# Reading an Interface: A Small Binder Against SatD

The target is a SatD family protein from *Halomonas*, or possibly one domain of it, and the binder is a 90-residue minibinder.

Target sequence: MRATVVLCDIRDSRKISDRQAFAAQVSHCMDALNEQSDDLIAKFAVQAGIDEFAGIVTNPASGRIMQKLWFGLYPQAVRCSVVVGDLDIQAIANDVDQPPAVYHFDGPAFHQAADQLAGMQQTGQLFCYHHTSLETWQSELISALGDQLYAQMLGWTRRQHEIVREYMQRDSQSAAAKHLGIDQSAISHSLSAMDYSRFRRNLGLWQACFDEIWVRRKVN

Starting binder sequence: MSLKVKGKSDAREAFLETMKSLRRSAERIREKYGSDRKFSPIINIKEDDGNVEVEVKLSDANGDTSPEAQEEVKEVAELVAKDLNEKLNS

Backbone model:
Amino acid sequence: MRATVVLCDIRDSRKISDRQAFAAQVSHCMDALNEQSDDLIAKFAVQAGIDEFAGIVTNPASGRIMQKLWFGLYPQAVRCSVVVGDLDIQAIANDVDQPPAVYHFDGPAFHQAADQLAGMQQTGQLFCYHHTSLETWQSELISALGDQLYAQMLGWTRRQHEIVREYMQRDSQSAAAKHLGIDQSAISHSLSAMDYSRFRRNLGLWQACFDEIWVRRKVN
Amino acid sequence: MSLKVKGKSDAREAFLETMKSLRRSAERIREKYGSDRKFSPIINIKEDDGNVEVEVKLSDANGDTSPEAQEEVKEVAELVAKDLNEKLNS
């Protein structure tokens, strides 16, 4: 079966002071990822400790999943290893109403995702993408753009992150201002100072890569 | 209870359709019997050159082997087998 393996860990997780609050944040993020994905092949869950987690999805979901992880786990830096490749199917679901767990799957894509994540722990890269049907340079461009976008996002102040999160969710500066209890002019000024329009454009192009790969190559 | 369905599909499509069919069929049988029974599948898919074979072994998720549980499991499996045969051979 061709699918997308998402394997992640938290950079510097041992330095987290409030581990209980962090575990709750991860749990909430996993619940959100699992709640609304028709593209979910295996549900997102913690694999070890509080700081290593995985899920299996279709290719078009990859960009949406990464965006939810990045905003959901802020300010913690998440290393995300994403591989589109082949998996063996022997799935056991404890309940037909739930997607199966990741540990029911194995295969080349899973092993490659694990090897890629280990390499990222050494290079410091935060996002790495490999697609078995793409040329190496294409996977590397998607990886570099995603890594750059995520690095930019991690460089935001907490207030800037909150403004962007609310603005993106509500698609209205006035609605975001009302929710945050600040003037709309403060939101407009902050977005201009961040060069948000450039960030949003590049994020949109990066997201479109996953949809375009799906349409052109039918790599599900 | 076990079912096998052959079709013209790929393993990913067959897996997704199997999960959808299991959920839908389980909901229908719960409604028919007024039960809250949960089902546990074991799914195996073999793919060869655009052809698939789907095997599902289905049981009560809590290990209930009563005649009532066995009848509901059987009816879910029959609905899934019919639905997959239609979906994978359309």

Every structure and every outcome here is computed, not measured, so whether any of these designs really binds is still unknown.

## The site

The binder meets the target with two main elements. Its second strand runs beside the target stretch from Ile89 to Val96, where the binder's Phe39, Pro41 and Ile43 form backbone-to-backbone hydrogen bonds with the target's Val96, Ala93 and Ala91. Its first helix lies over a greasy patch that includes the target's Met1, Ile41, Ala91 and Pro100. Near the target's Asp95 and Asp97, the chemistry turns acidic, and the binder answers with Lys38 and Arg30.

Each step below changes one or two binder residues in the working design, which at first is the starting design. A mutation is carried forward only if the prediction improves.

## Helix and strand, first contacts

Does the binder still hold onto the target as well after alanine 11 to phenylalanine? Ala11 sits on the first helix, against the target's Met1. No, it is predicted to hold on far less well, and the working design stays. The model gives no trustworthy placement for the new side chain. A likely reason is size: a bulky ring replaces one of the smallest side chains at a close contact.

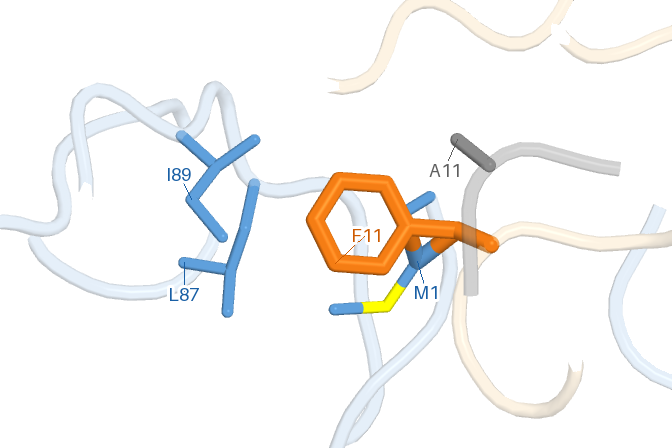
Alanine 11 to phenylalanine, with the old side chain in gray, the new one in orange and the target's Met1, Leu87 and Ile89 in blue. These views use one predicted model apiece and draw its polar contacts as dashes; the description keeps to bonds found in a majority of the models.

Next comes serine 40 to asparagine, on the second strand. The serine side chain hydrogen-bonds to the backbone of the target's Ala93. Is the swap likely to be harmful? No, the prediction is roughly neutral, so the working design is kept. Asn40 makes only light contact with Ala93 and Asn94, and neighboring Phe39 loses its backbone bond to Val96. Those losses would suggest a weaker design, so the contacts don't explain the level result.

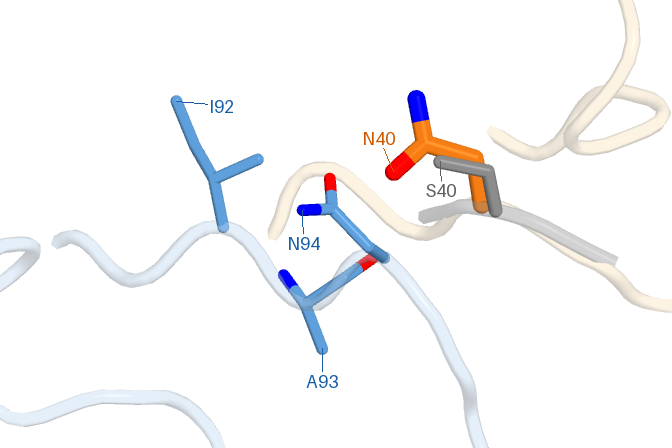
Serine 40 to asparagine, near the target's Ile92, Ala93 and Asn94.

Now two mutations together: lysine 38 to phenylalanine and isoleucine 45 to aspartate. Lys38 forms a salt bridge with the target's Asp95, while Ile45 lightly touches Ile89. Would the binder bind better or worse? Much worse, by prediction, and neither change is kept. No reliable contacts can be read from the model. The pair removes a positive charge facing an acid and puts a negative charge beside a greasy residue; either could hurt, and this step can't separate them.

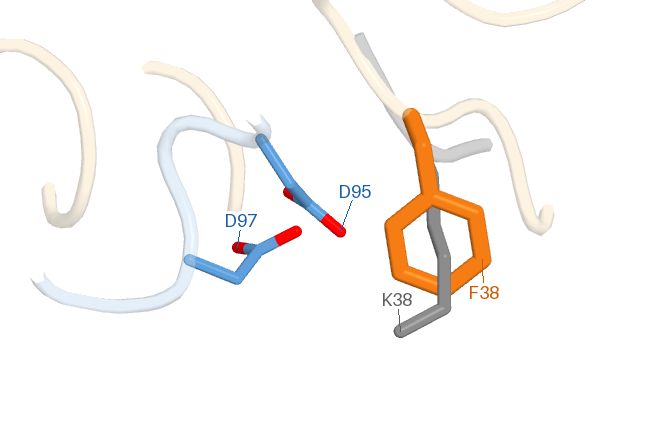
Lysine 38 to phenylalanine, with the target's Asp95 and Asp97.

## The helix beside Val96 and Asp97

Arginine 30 to phenylalanine tests the helix's own link to the acidic patch, a salt bridge between Arg30 and the target's Asp97. Is the variant a weaker or stronger partner? Far weaker, it is predicted, so Arg30 stays. The modeled interface is no longer dependable. Phenylalanine has no charge to offer Asp97, which probably accounts for at least part of the drop.

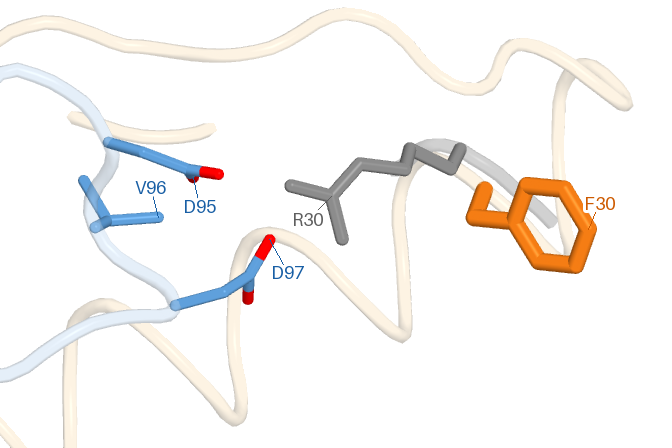
Arginine 30 to phenylalanine, laid onto the earlier design's pose, with the target's Asp95, Val96 and Asp97.

One turn and more back along the helix, leucine 22 to methionine is paired with arginine 23 to lysine. Leu22 rests against the target's Val96, and Arg23 lightly touches Val96 and Asp97. True or false: the pair would boost affinity? False; predicted affinity stays about level, and the working design is unchanged. Met22 still covers Val96, and Lys23 sits against Asp97. Both swaps preserve character, greasy for greasy and positive for positive, which fits the small effect.

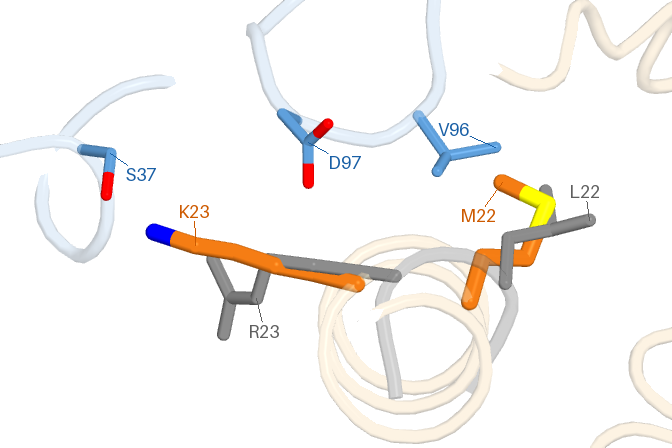
Leucine 22 to methionine and arginine 23 to lysine, with the target's Ser37, Val96 and Asp97.

## Ala11 and Phe39

Alanine 11 to valine is a gentler enlargement than phenylalanine, but it arrives with phenylalanine 39 to glutamate. Ala11 touches Met1; Phe39 covers Val96 with its side chain and pairs with it through the backbone. Does the combination sacrifice binding strength? Yes, a great deal of it, according to the prediction, and both residues revert. The model can't place the variant reliably. Glutamate brings a negative charge to a greasy contact near the target's acids, a plausible problem, though valine's share is unknown.

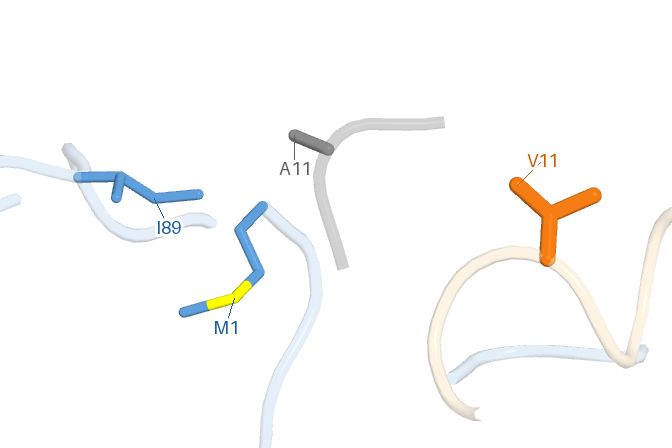
Alanine 11 to valine, laid onto the earlier design's pose, with the target's Met1 and Ile89.

## Along the helix and into the strands

Leucine 22 to methionine now returns alone. Does this variant hold on as well as the working design, whose Leu22 covers Val96? Yes, just as well, by prediction, which is no reason to replace the leucine. Met22 keeps the same contact, presumably because both side chains are greasy and similar in size.

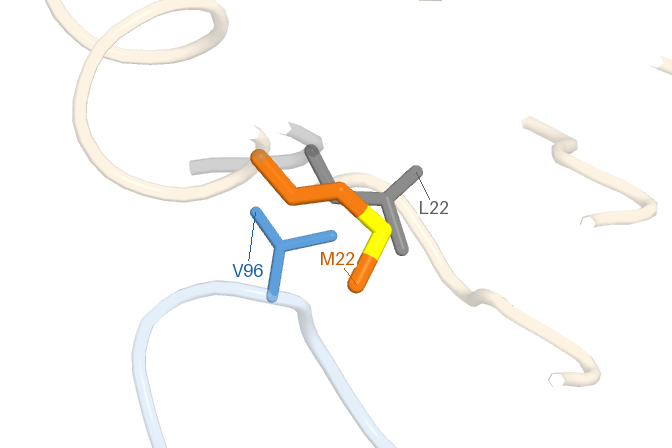
Leucine 22 to methionine, against the target's Val96.

Arginine 23 to serine comes with leucine 58 to valine on the third strand. Arg23 has slight contact with Val96 and Asp97, and Leu58 just reaches Val96. Is the pair likely to be harmful? Yes, it is predicted to weaken binding, and it is dropped. The new contacts can't be read with confidence. Serine is short and uncharged, so it may give up reach toward Asp97, but the valine could also contribute.

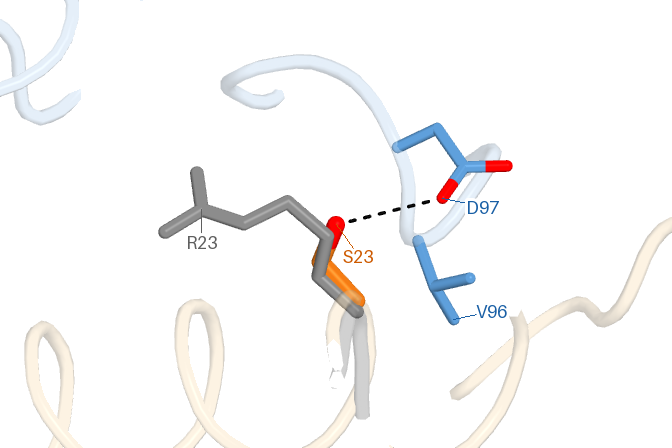
Arginine 23 to serine, with the target's Val96 and Asp97.

Would the binder do better or worse with alanine 26 to arginine and isoleucine 42 to valine? Ala26, on the helix, lightly meets Val96; Ile42, on the strand, lies against the target's Ile92. Worse, the prediction says, and the working design stands. Here too the modeled contacts are unreliable. Arginine is a large, charged replacement for a small residue near Val96, so it is a reasonable suspect, but the step doesn't isolate it.

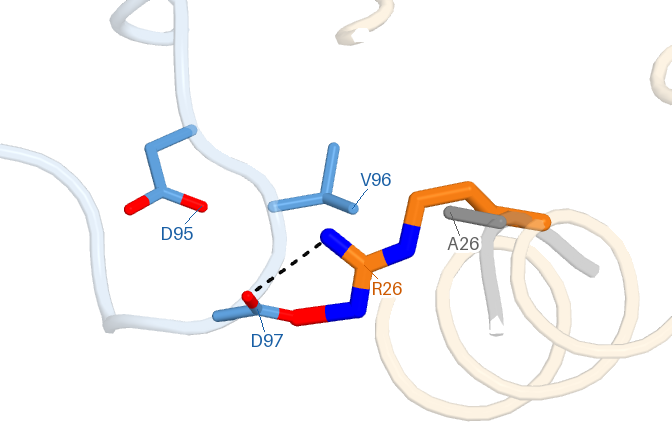
Alanine 26 to arginine, with the target's Asp95, Val96 and Asp97.

## The helix start and strand position 41

Aspartate 10 to tyrosine is joined by proline 41 to alanine. Asp10, just before the helix, has no steady contact with the target. Pro41 bonds to Ala93 through its backbone and touches Ala93 and Val96. Is the result a weaker or stronger partner? Stronger, it is predicted, and both mutations enter the working design. Tyr10 now lies against the target's Asn220, and Ala41 keeps the backbone bond. Met19 gains contact with Ala93 and Pro100, even as Lys38 loses its salt bridge with Asp95. A large aromatic ring where there was no contact may help, but the two changes share the credit.

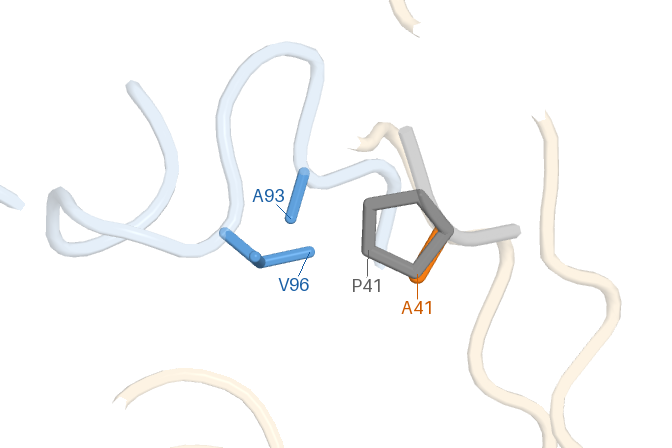
Proline 41 to alanine, with the target's Ala93 and Val96.

Position 41 changes again, alanine to valine, together with methionine 19 to lysine. Met19 touches Ala93, Val96 and Pro100, and Ala41 contributes its backbone bond to Ala93. True or false: this pair raises affinity? False; predicted affinity goes down, and the pair is discarded. Lys19 hydrogen-bonds to the backbone of the target's Leu40, while Val41's backbone bond shifts to Asn94. Trading a greasy side chain for a charged one probably costs contact with the greasy patch, but valine's part remains unresolved.

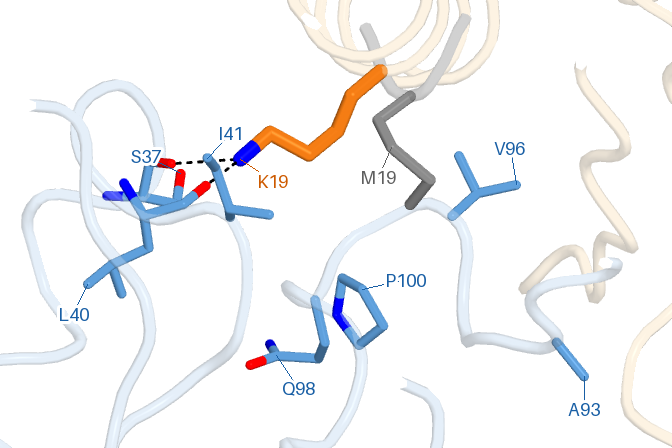
Methionine 19 to lysine, with the target's Ser37, Leu40, Ile41, Ala93, Val96, Gln98 and Pro100.

## The aromatic at position 15

Phenylalanine 15 to tyrosine is tried with isoleucine 42 to threonine. Phe15 touches the target's Met1, Ile41, Ala91, Pro100 and Phe105; Ile42 rests on Gln90. Does the pair sacrifice binding strength? No, predicted strength improves, and both are carried forward. Tyr15 keeps most of the ring's contacts and adds a side-chain hydrogen bond to the backbone of Ile41. Thr42 makes only slight contact, and the Lys38 salt bridge with Asp95 returns. Tyrosine's added polar group is a likely contributor, though not a proven sole cause.

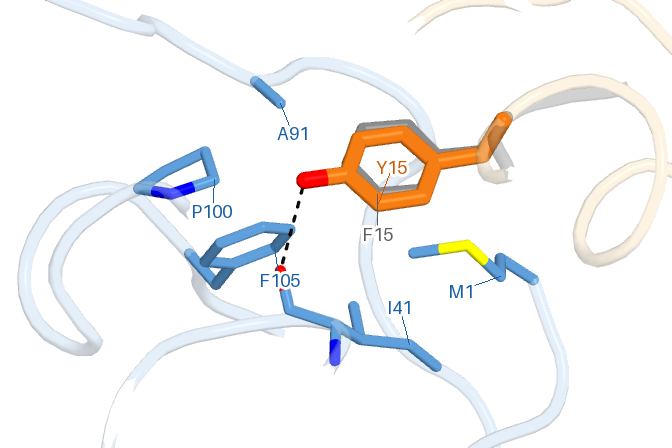
Phenylalanine 15 to tyrosine, with the target's Met1, Ile41, Ala91, Pro100 and Phe105.

What if tyrosine 15 becomes arginine and phenylalanine 39 does too? Tyr15 brings the contacts just described, and Phe39 covers Val96 while bonding to its backbone. Does this variant still hold on as well? No, far less well, by prediction, so both aromatics remain. No dependable interface emerges. Two charged side chains replace two rings at greasy contacts, a probable mismatch, with the blame unassigned between them.

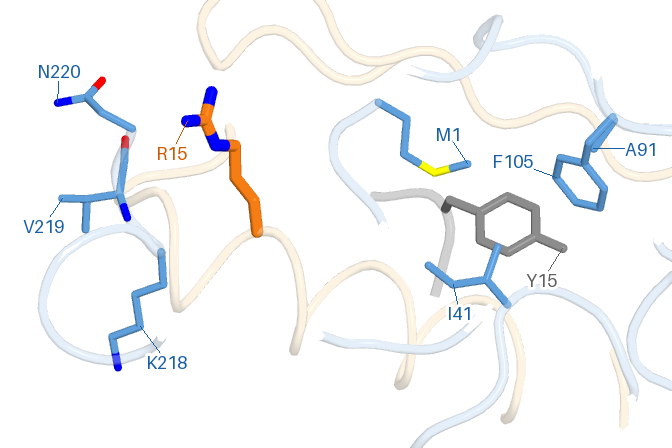
Tyrosine 15 to arginine, laid onto the earlier design's pose, with the target's Met1, Ile41, Ala91, Phe105, Lys218, Val219 and Asn220.

## Ala11 and Gln12 on the helix

Alanine 11 to methionine revisits the close contact with Met1, this time with a flexible greasy chain. Is it likely to be harmful? Yes, predicted binding weakens, and alanine stays. Met11 actually touches more, reaching both Met1 and Ile89, and Arg23 gains a salt bridge with Asp38. But Ile45 loses its backbone bond to Ile89. The larger side chain may disturb the fit between helix and strand.

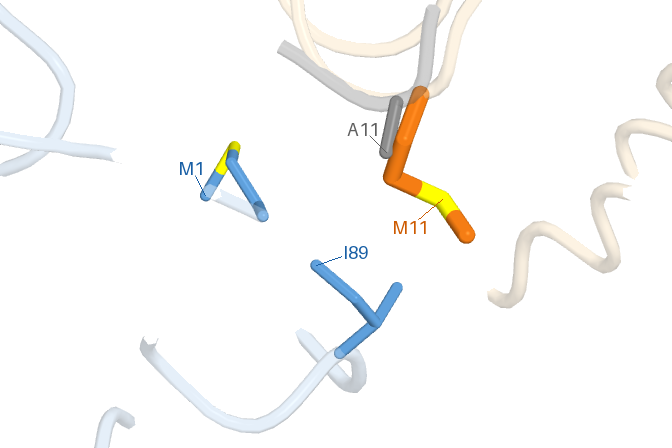
Alanine 11 to methionine, with the target's Met1 and Ile89.

Next door, arginine 12 to glutamine. Arg12 touches Met1, Ile41 and Trp214, and its side chain hydrogen-bonds to the backbone of Arg2. Would the binder bind better or worse? Better, the prediction says, and glutamine joins the working design. Gln12 keeps all those contacts and adds Thr58, while Leu16 now reaches Ile41. Glutamine stays polar without carrying a charge, which may suit this mostly uncharged surrounding better.

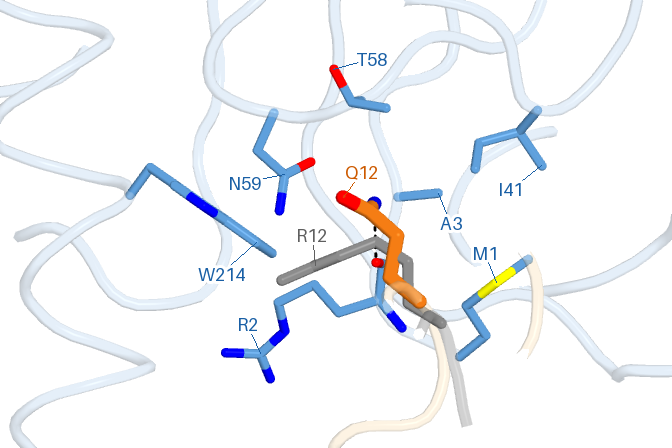
Arginine 12 to glutamine, with the target's Met1, Arg2, Ala3, Ile41, Thr58, Asn59 and Trp214.

## Helix and strand together

Tyrosine 15 to lysine is combined with isoleucine 43 to tyrosine. Tyr15 has its ring contacts and its bond to Ile41; Ile43 pairs with Ala91 through the backbone. Is the variant weaker or stronger? Much weaker, it is predicted, and the working design holds. The model offers no reliable contacts. Lysine lacks the ring and adds charge at a greasy site, a likely cost, while the bulkier residue at 43 may add its own.

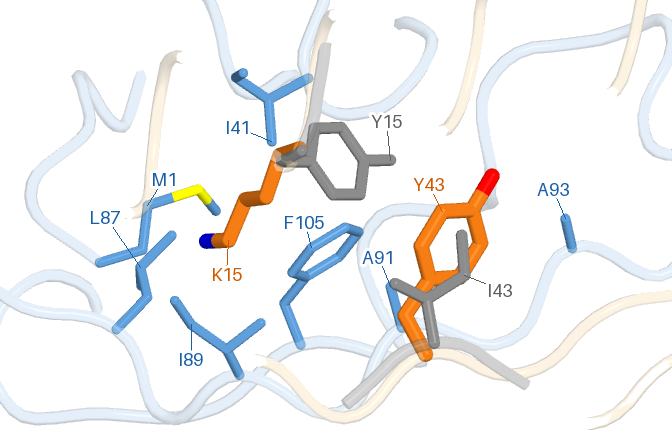
Tyrosine 15 to lysine and isoleucine 43 to tyrosine, laid onto the earlier design's pose, with the target's Met1, Ile41, Leu87, Ile89, Ala91, Ala93 and Phe105.

Finally, tyrosine 10 to aspartate and glutamine 12 to glutamate. Tyr10 lies against the target's Lys218 and hydrogen-bonds to its backbone; Gln12 has the contacts it gained above. True or false: two acids would boost affinity? False; predicted affinity goes down, and both are rejected. Asp10 and Glu12 each form a salt bridge with the target's Arg217, but the earlier contacts of both residues disappear. Charge pairing with a single arginine apparently doesn't repay that loss.

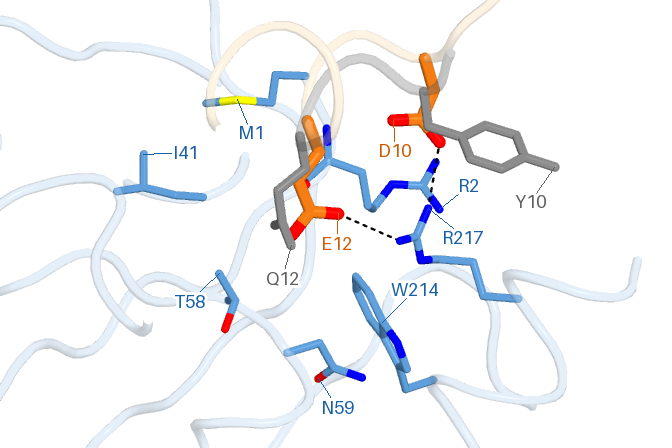
Tyrosine 10 to aspartate and glutamine 12 to glutamate, with the target's Met1, Arg2, Ile41, Thr58, Asn59, Trp214 and Arg217.

## The final design

The best design overall is therefore the one reached with arginine 12 to glutamine. It also carries Tyr10, Tyr15, Ala41 and Thr42, and it is predicted to bind far more strongly than the start.

Final binder sequence: MSLKVKGKSYAQEAYLETMKSLRRSAERIREKYGSDRKFSATINIKEDDGNVEVEVKLSDANGDTSPEAQEEVKEVAELVAKDLNEKLNS

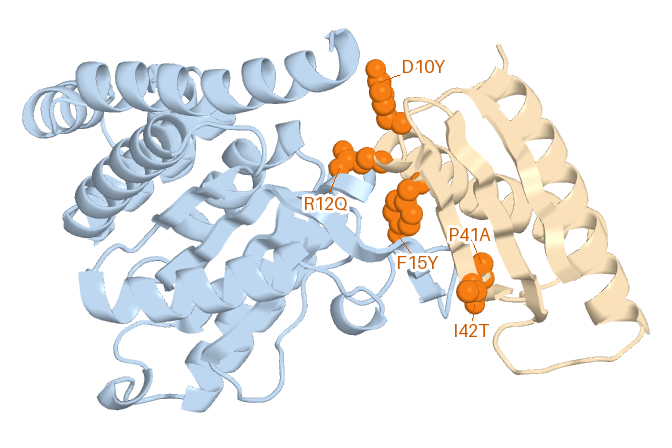
The whole final complex, with the target in pale blue, the binder in pale orange and the side chains that differ from the start as orange spheres.

## What this target wants from a binder

The predictions favor a helix that is small at 11, polar but uncharged at 12 and aromatic at 15. Position 11 is the clearest: phenylalanine and methionine each weaken the design on their own. At 12, glutamine alone improves on arginine, while glutamate falls short only in company with another change. At 15, tyrosine looks best, and arginine and lysine both appear in badly weakened pairs. Tyrosine at 10 is also favored, though it was never tested alone.

Toward Val96, a greasy residue at 22 is enough, leucine or methionine. Facing the acids, Arg30 matters in its own right, and a positive charge at 38 seems worth keeping. Position 23 tolerates lysine, with serine doubtful.

On the strand, the backbone bonds made by 39, 41 and 43 hold the binder alongside the target. The predictions favor phenylalanine at 39, alanine at 41 and isoleucine at 43, though the alternatives were tried only in pairs. Position 42 accepts threonine in an improved pair, and 40 tolerates asparagine.

What to avoid is bulk at 11, the loss of Arg30's charge and, more tentatively, charged side chains where the helix and Phe39 meet greasy residues. A new salt bridge is not automatically a gain if it costs broad, well-fitted contact.